Side-chain substitutions in a minibinder against a fungal C-type lectin domain protein

The target is a C-type lectin domain-containing protein from the Sordariomycetes, a class of fungi. The site is an exposed β-strand together with the helices and loops beside it.

Target sequence: MLLSITHPGRLLALLLVAHGALAQTTTGIVVMPTPLDWDNAYARCRELGYGMYPVPASPTDAVYDFVKNEPGDRFWITRRRGGSCTFMFKEPGGDLVAEAPCGEPLPAVCKMCSGDPWCP

The binder has 63 residues, with two strands and a helix.

Starting sequence: MSRRRITVRLEEEVRRGGELLAEMEFTFTAPEPDTPEEREALIRRIREELRREAERFRRILLQ

A model of the two together, with the target as the first chain:
Amino acid sequence: MLLSITHPGRLLALLLVAHGALAQTTTGIVVMPTPLDWDNAYARCRELGYGMYPVPASPTDAVYDFVKNEPGDRFWITRRRGGSCTFMFKEPGGDLVAEAPCGEPLPAVCKMCSGDPWCP
Amino acid sequence: MSRRRITVRLEEEVRRGGELLAEMEFTFTAPEPDTPEEREALIRRIREELRREAERFRRILLQ
């Protein structure tokens, strides 16, 4: 059974419990549309207790349904290597990600941390 | 066979006036409760938790 609720509500912050088929799972995705350089976008995600969205492995990643109605065509995600930072394309018709100078202002996608060491 | 599962998806926005500061989507998945009463109580609890998190985000982003 699927239930979708589109009104304002509350985030359920659940601990994952490994009970096999009875485990509960909570995920959260946040878009911040104000364009910021990568470092400031990261800091905003961290202020919410979230990390930057991980690099999508395929066009079926859940992020694409979420961002499809957002303005803009490029969003900062995780991965910074020196002065070069990774963004995702809104439309997954070709390359899923590319790199741009970290100083370029773009909107960002954050993801709720799931116990990963780099994103407690 | 796998047990039936309930999925609740909730969306929330944080705005300052007309400016959108953040848009968020939360998805909760768990085994379907055994009774309608338990199902209703679970949905109510999830809604309350999301409202609390959205309020937390508002405090952070509007400061």

All structures and binding effects described here are predicted by computation, and none is a laboratory measurement. In the starting model, the binder's second strand pairs with the target strand, with backbone hydrogen bonds from binder E23, E25, T27 and T29 to target V31, I29, T27 and T25, respectively. The binder's helix rests against target L48 and its neighbours. Each trial makes one substitution in the template, the best design so far, and is judged against it.

Trial 1 makes E23S in the second strand. Besides its backbone bond, binder E23 lies against target F66 and close to the like-charged target E70. The predicted binding outlook is positive, and E23S enters the template. Serine keeps the backbone bond and hydrogen-bonds to E70 as the pose shifts. The gain probably comes from exchanging charge repulsion for a favorable polar contact.

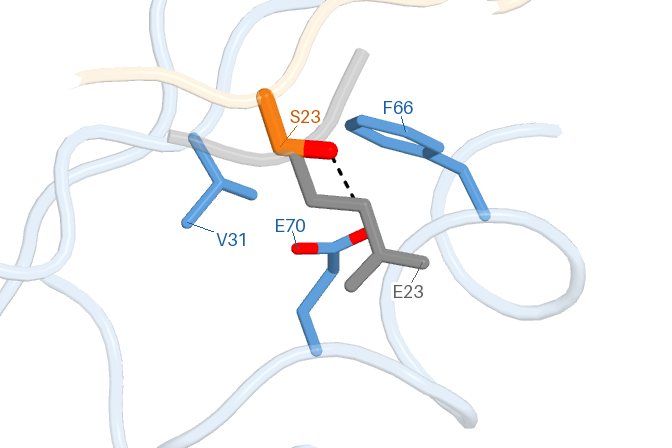
E23S with target V31, F66 and E70, showing the old side chain in gray, the new one in orange and target residues in blue. Dashes in these pictures mark polar contacts in a single prediction; the text goes by what most predictions agree on, which may be fewer bonds.

Trial 2 makes L10W in the first strand, where the leucine has no consistent target contact. Under L10W, predicted binding is essentially unaffected, and the template stays. The binder shifts, its tryptophan meets target G9, R10 and L11, and its R4 reaches target L16. These contacts lie outside the main site and apparently add little.

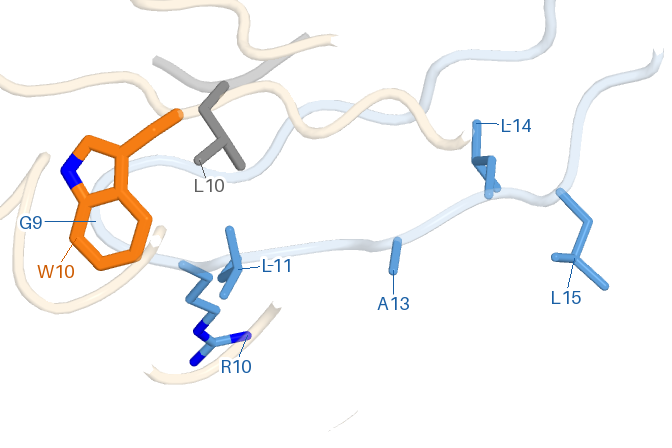
L10W with target G9, R10, L11, A13, L14 and L15.

Trial 3, S23V, replaces the serine that hydrogen-bonds to target E70. The valine form is predicted to perform worse than the template, so serine remains. Valine preserves the backbone bond and rests against target F66 and E70, while a shifted pose brings binder R4 and R5 to target V17 and A18. Its side chain cannot hydrogen-bond, and the added contacts seem not to repay that loss.

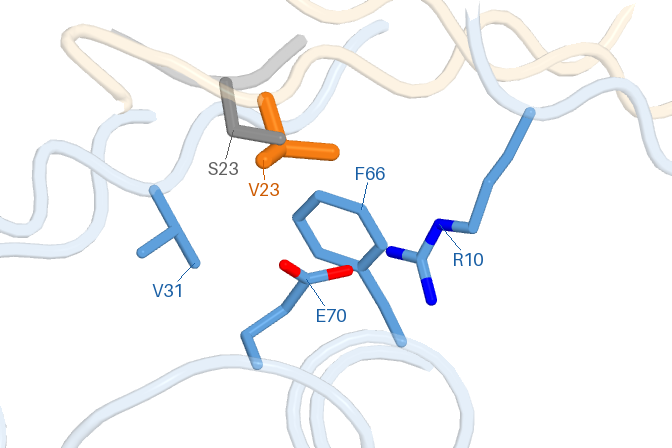
S23V with target R10, V31, F66 and E70.

Trial 4 makes M24P in the second strand, where the methionine lies against target V30. The variant is predicted to bind far less strongly and is set aside. Modelling finds no reliable placement for it on the target. Proline lacks an amide hydrogen and restricts the backbone, so it probably distorts the strand that pairs with the target.

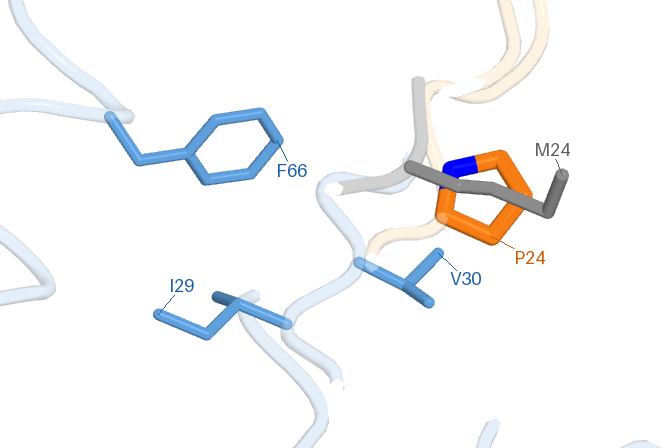
M24P laid onto the template's pose, with target I29, V30 and F66.

Trial 5, L20W, enlarges a second-strand residue that sits against target P33 and P71. Once tryptophan is in place, the binder is expected to hold the target more loosely, and leucine is kept. The ring still meets P33 but touches target E70 instead of P71, and the altered pose puts binder R56 near the like-charged target R10. A poorer fit against the prolines, the repulsion, or both may be responsible.

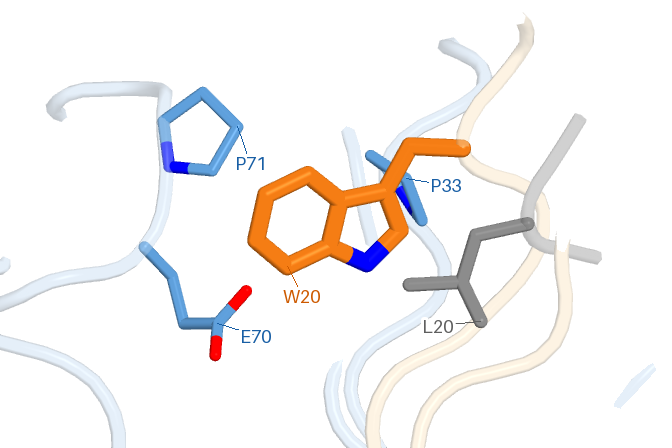
L20W with target P33, E70 and P71.

Trial 6 makes V8D in the first strand, at a valine with no lasting target contact. The computed outlook is strongly negative, and valine stays. The variant has no dependable bound pose, so contacts cannot explain the result. Aspartate is charged and a poor strand former, and it may destabilize the binder's own fold.

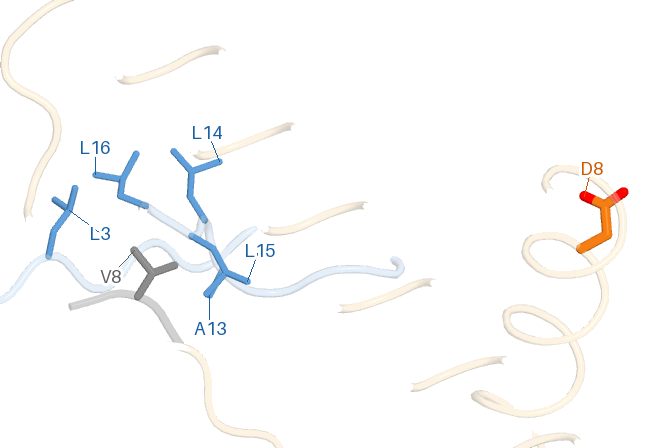
V8D laid onto the template's pose, with target L3, A13, L14, L15 and L16.

Trial 7 makes F28S in the second strand, where the phenylalanine leans on target T26. Under F28S, predicted binding is far better, and the variant becomes the template. Serine stays against T26 and hydrogen-bonds to target Q24, T26 and the backbone of T25. The pose also shifts: binder I46 meets Q24, binder E49 hydrogen-bonds to it, and binder E53 reaches target M112, while binder F26 leaves target G28 and M112. A small hydroxyl side chain probably suits this polar patch, and removing the ring may let the helix approach.

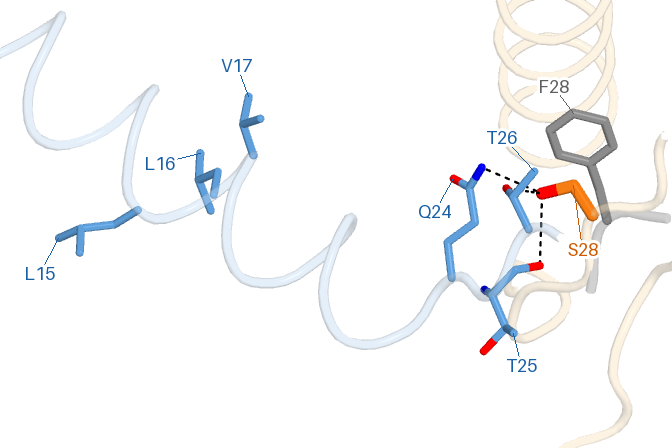
F28S with target L15, L16, V17, Q24, T25 and T26.

Trial 8, I46L, alters the helix residue that now touches target Q24. The leucine form is modelled to perform on a par with the template and is not retained. Leucine also touches Q24, although binder S28 loses its bond to the target T25 backbone and its packing against target T26. Either isomer seems adequate here.

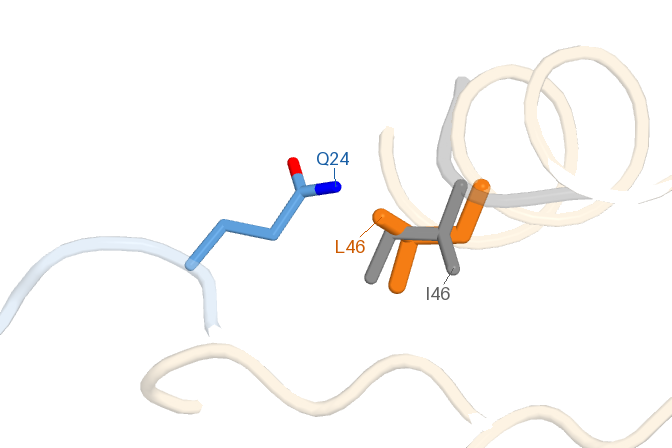
I46L with target Q24.

Trial 9 makes F57I in the helix, where the phenylalanine contacts target V30, L48 and Y50. The variant is predicted to bind more strongly, and F57I is carried forward. Isoleucine keeps L48 and Y50 but gives up V30, and binder F26 regains target G28 and M112. The smaller hydrophobic side chain may allow helix and strand to settle against the target together.

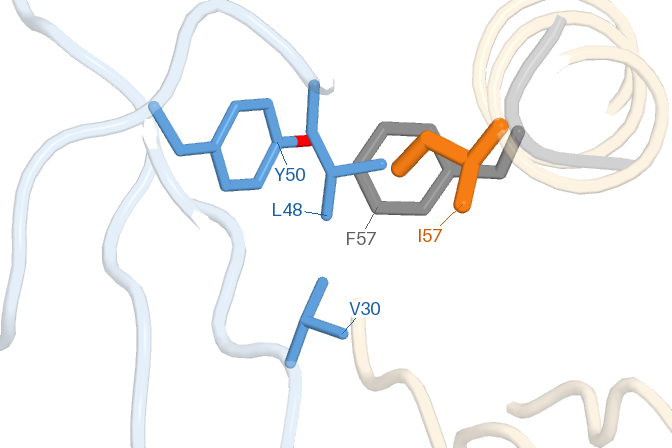
F57I with target V30, L48 and Y50.

Trial 10, S23N, returns to the serine bonded to target V31 and E70. With asparagine in place, the binder is expected to bind much as before, and the template keeps serine. Asparagine makes both bonds and also lies against E70. Its amide can apparently stand in for the hydroxyl as a hydrogen-bond donor.

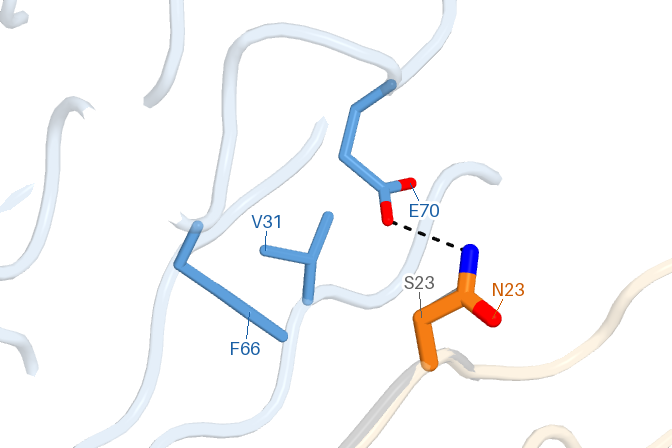
S23N with target V31, F66 and E70.

Trial 11, S23H, puts a ring in place of the same serine beside target E70. The predicted outlook is neutral, and the template is unchanged. Histidine retains the bonds to target V31 and E70 and presses against target F66 and E70. Valine touched the same residues, which suggests that the side-chain hydrogen bond matters more here than size or packing.

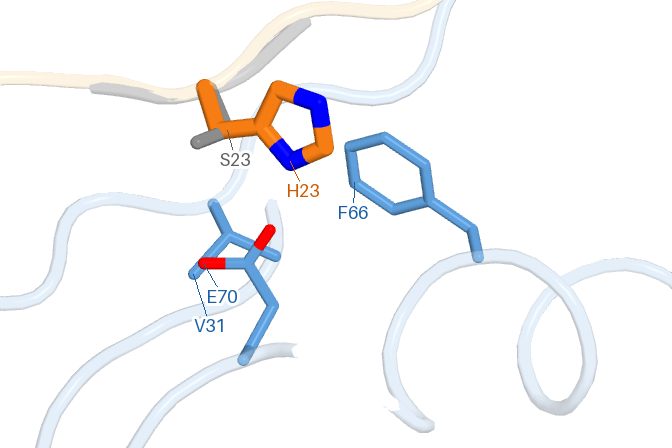
S23H with target V31, F66 and E70.

Trial 12 makes R5H in the first strand, where the arginine hydrogen-bonds to the backbone of target A23. Under R5H, computed binding is about the same, so arginine stays. Histidine makes no persistent target contact, implying that the lost bond contributes little.

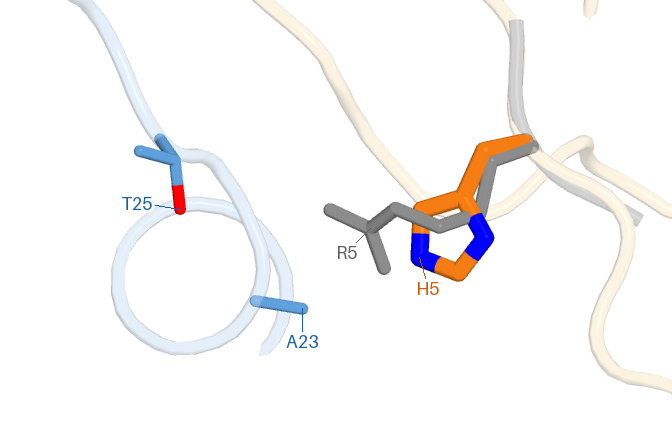
R5H with target A23 and T25.

Trial 13, R56H, changes a helix arginine that hydrogen-bonds to the backbone of target L48. The histidine form is predicted to perform level with the template and does not replace it. Histidine makes the same bond, and binder I60 gains contact with target E47. Either donor appears to satisfy this backbone site.

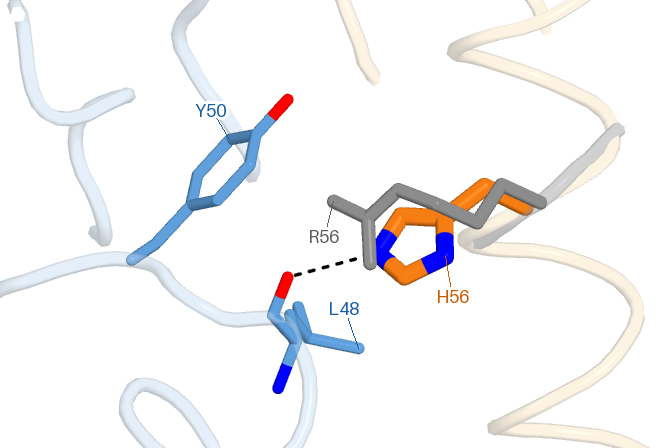
R56H with target L48 and Y50.

Trial 14, R5M, puts a nonpolar side chain in place of the arginine bonded to target A23. By prediction the variant binds about as strongly, and the template stands. Methionine, like histidine, finds no regular partner on the target, further evidence that this bond is dispensable.

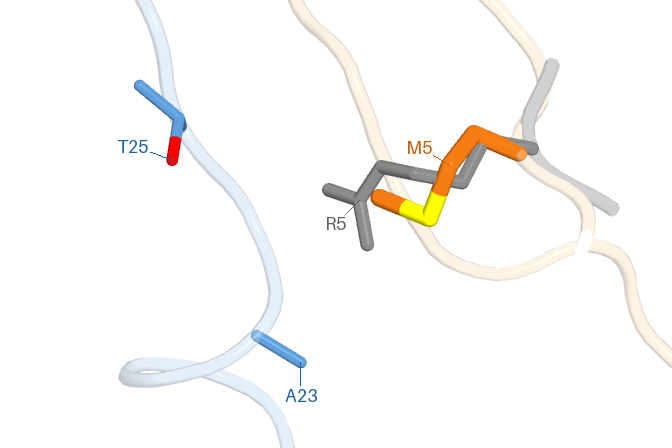
R5M with target A23 and T25.

Trial 15 makes L21A in the second strand, where the leucine only grazes target V31, M32 and P33. Once it is shortened, the binder is expected to bind as before, and the substitution is not kept. Alanine brushes the same residues, so the larger side chain probably does little for the interface.

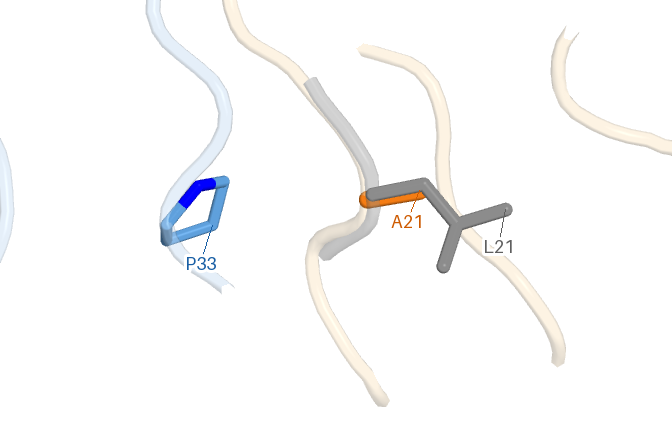
L21A with target P33.

Trial 16, M24G, removes the side chain that rests on target V30. The modelled outlook is neutral, and methionine remains. Glycine makes only glancing contact with target I29, V30 and F66, while binder F26 moves from target G28 and M112 onto V30, perhaps compensating. Since the methionine side chain can be spared, the effect of proline here more likely comes from the backbone.

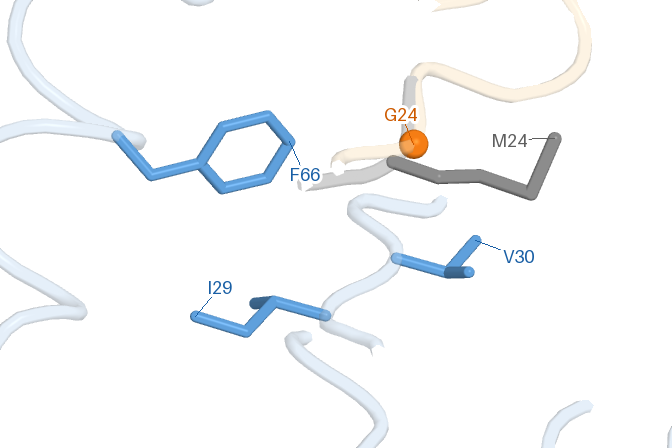
M24G with target I29, V30 and F66.

Trial 17, S28T, adds a methyl group to the serine that hydrogen-bonds to target Q24 and T26. Under S28T, predicted binding is little changed, and serine is retained. Threonine keeps the bond to T26 but simply rests against Q24, which loses its contact with binder I46. A small side chain that bonds to T26 seems sufficient.

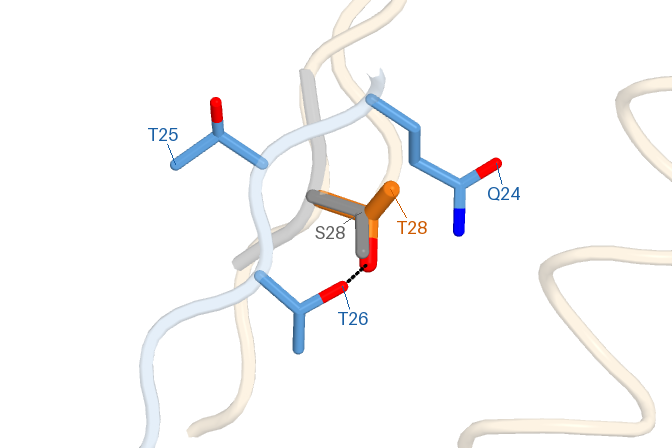
S28T with target Q24, T25 and T26.

The best design of the series carries E23S, F28S and F57I. It is predicted to bind far better than the starting design, and its interface is modelled with confidence.

Final sequence: MSRRRITVRLEEEVRRGGELLASMEFTSTAPEPDTPEEREALIRRIREELRREAERIRRILLQ

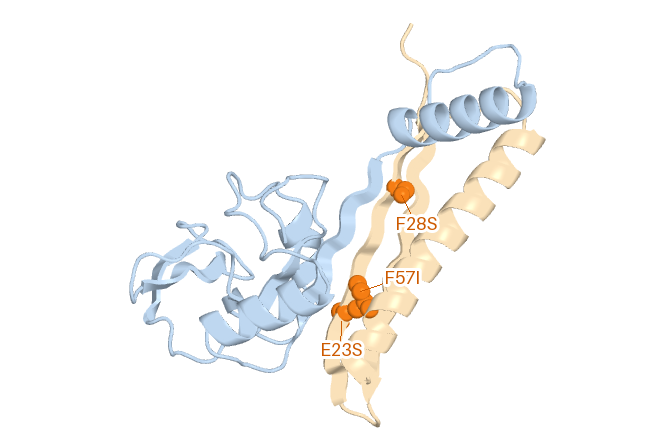
The final complex, with the target in pale blue, the binder in pale orange and the side chains changed by E23S, F28S and F57I as orange spheres.

Against this target, the predictions favor a regular binder strand whose positions 23, 25, 27 and 29 pair with the target's backbone. Along it, they favor a hydrogen-bond donor at 23 for target E70, with serine, asparagine and histidine about equal, and serine or threonine at 28 for target Q24 and T26. Nonpolar contacts complete the strand's fit, with binder L20 against target P33 and P71 and binder F26 against target G28 and M112. On the helix, isoleucine is preferred to phenylalanine at 57, facing target L48 and Y50. Isoleucine or leucine serves at 46, and arginine or histidine at 56. Binder E49 and E53 hydrogen-bond to target Q24 and Y50, and binder I60 and L61 cover target L48, although no trial tests these positions.

Binder positions 5, 21 and 24 tolerate smaller side chains, and extra contacts outside the main site bring no predicted gain. The predictions disfavor glutamate or valine at 23, tryptophan at 20 and phenylalanine at 28. They also weigh heavily against proline at 24 and aspartate at 8, both of which probably disturb the strands on which the interface is built.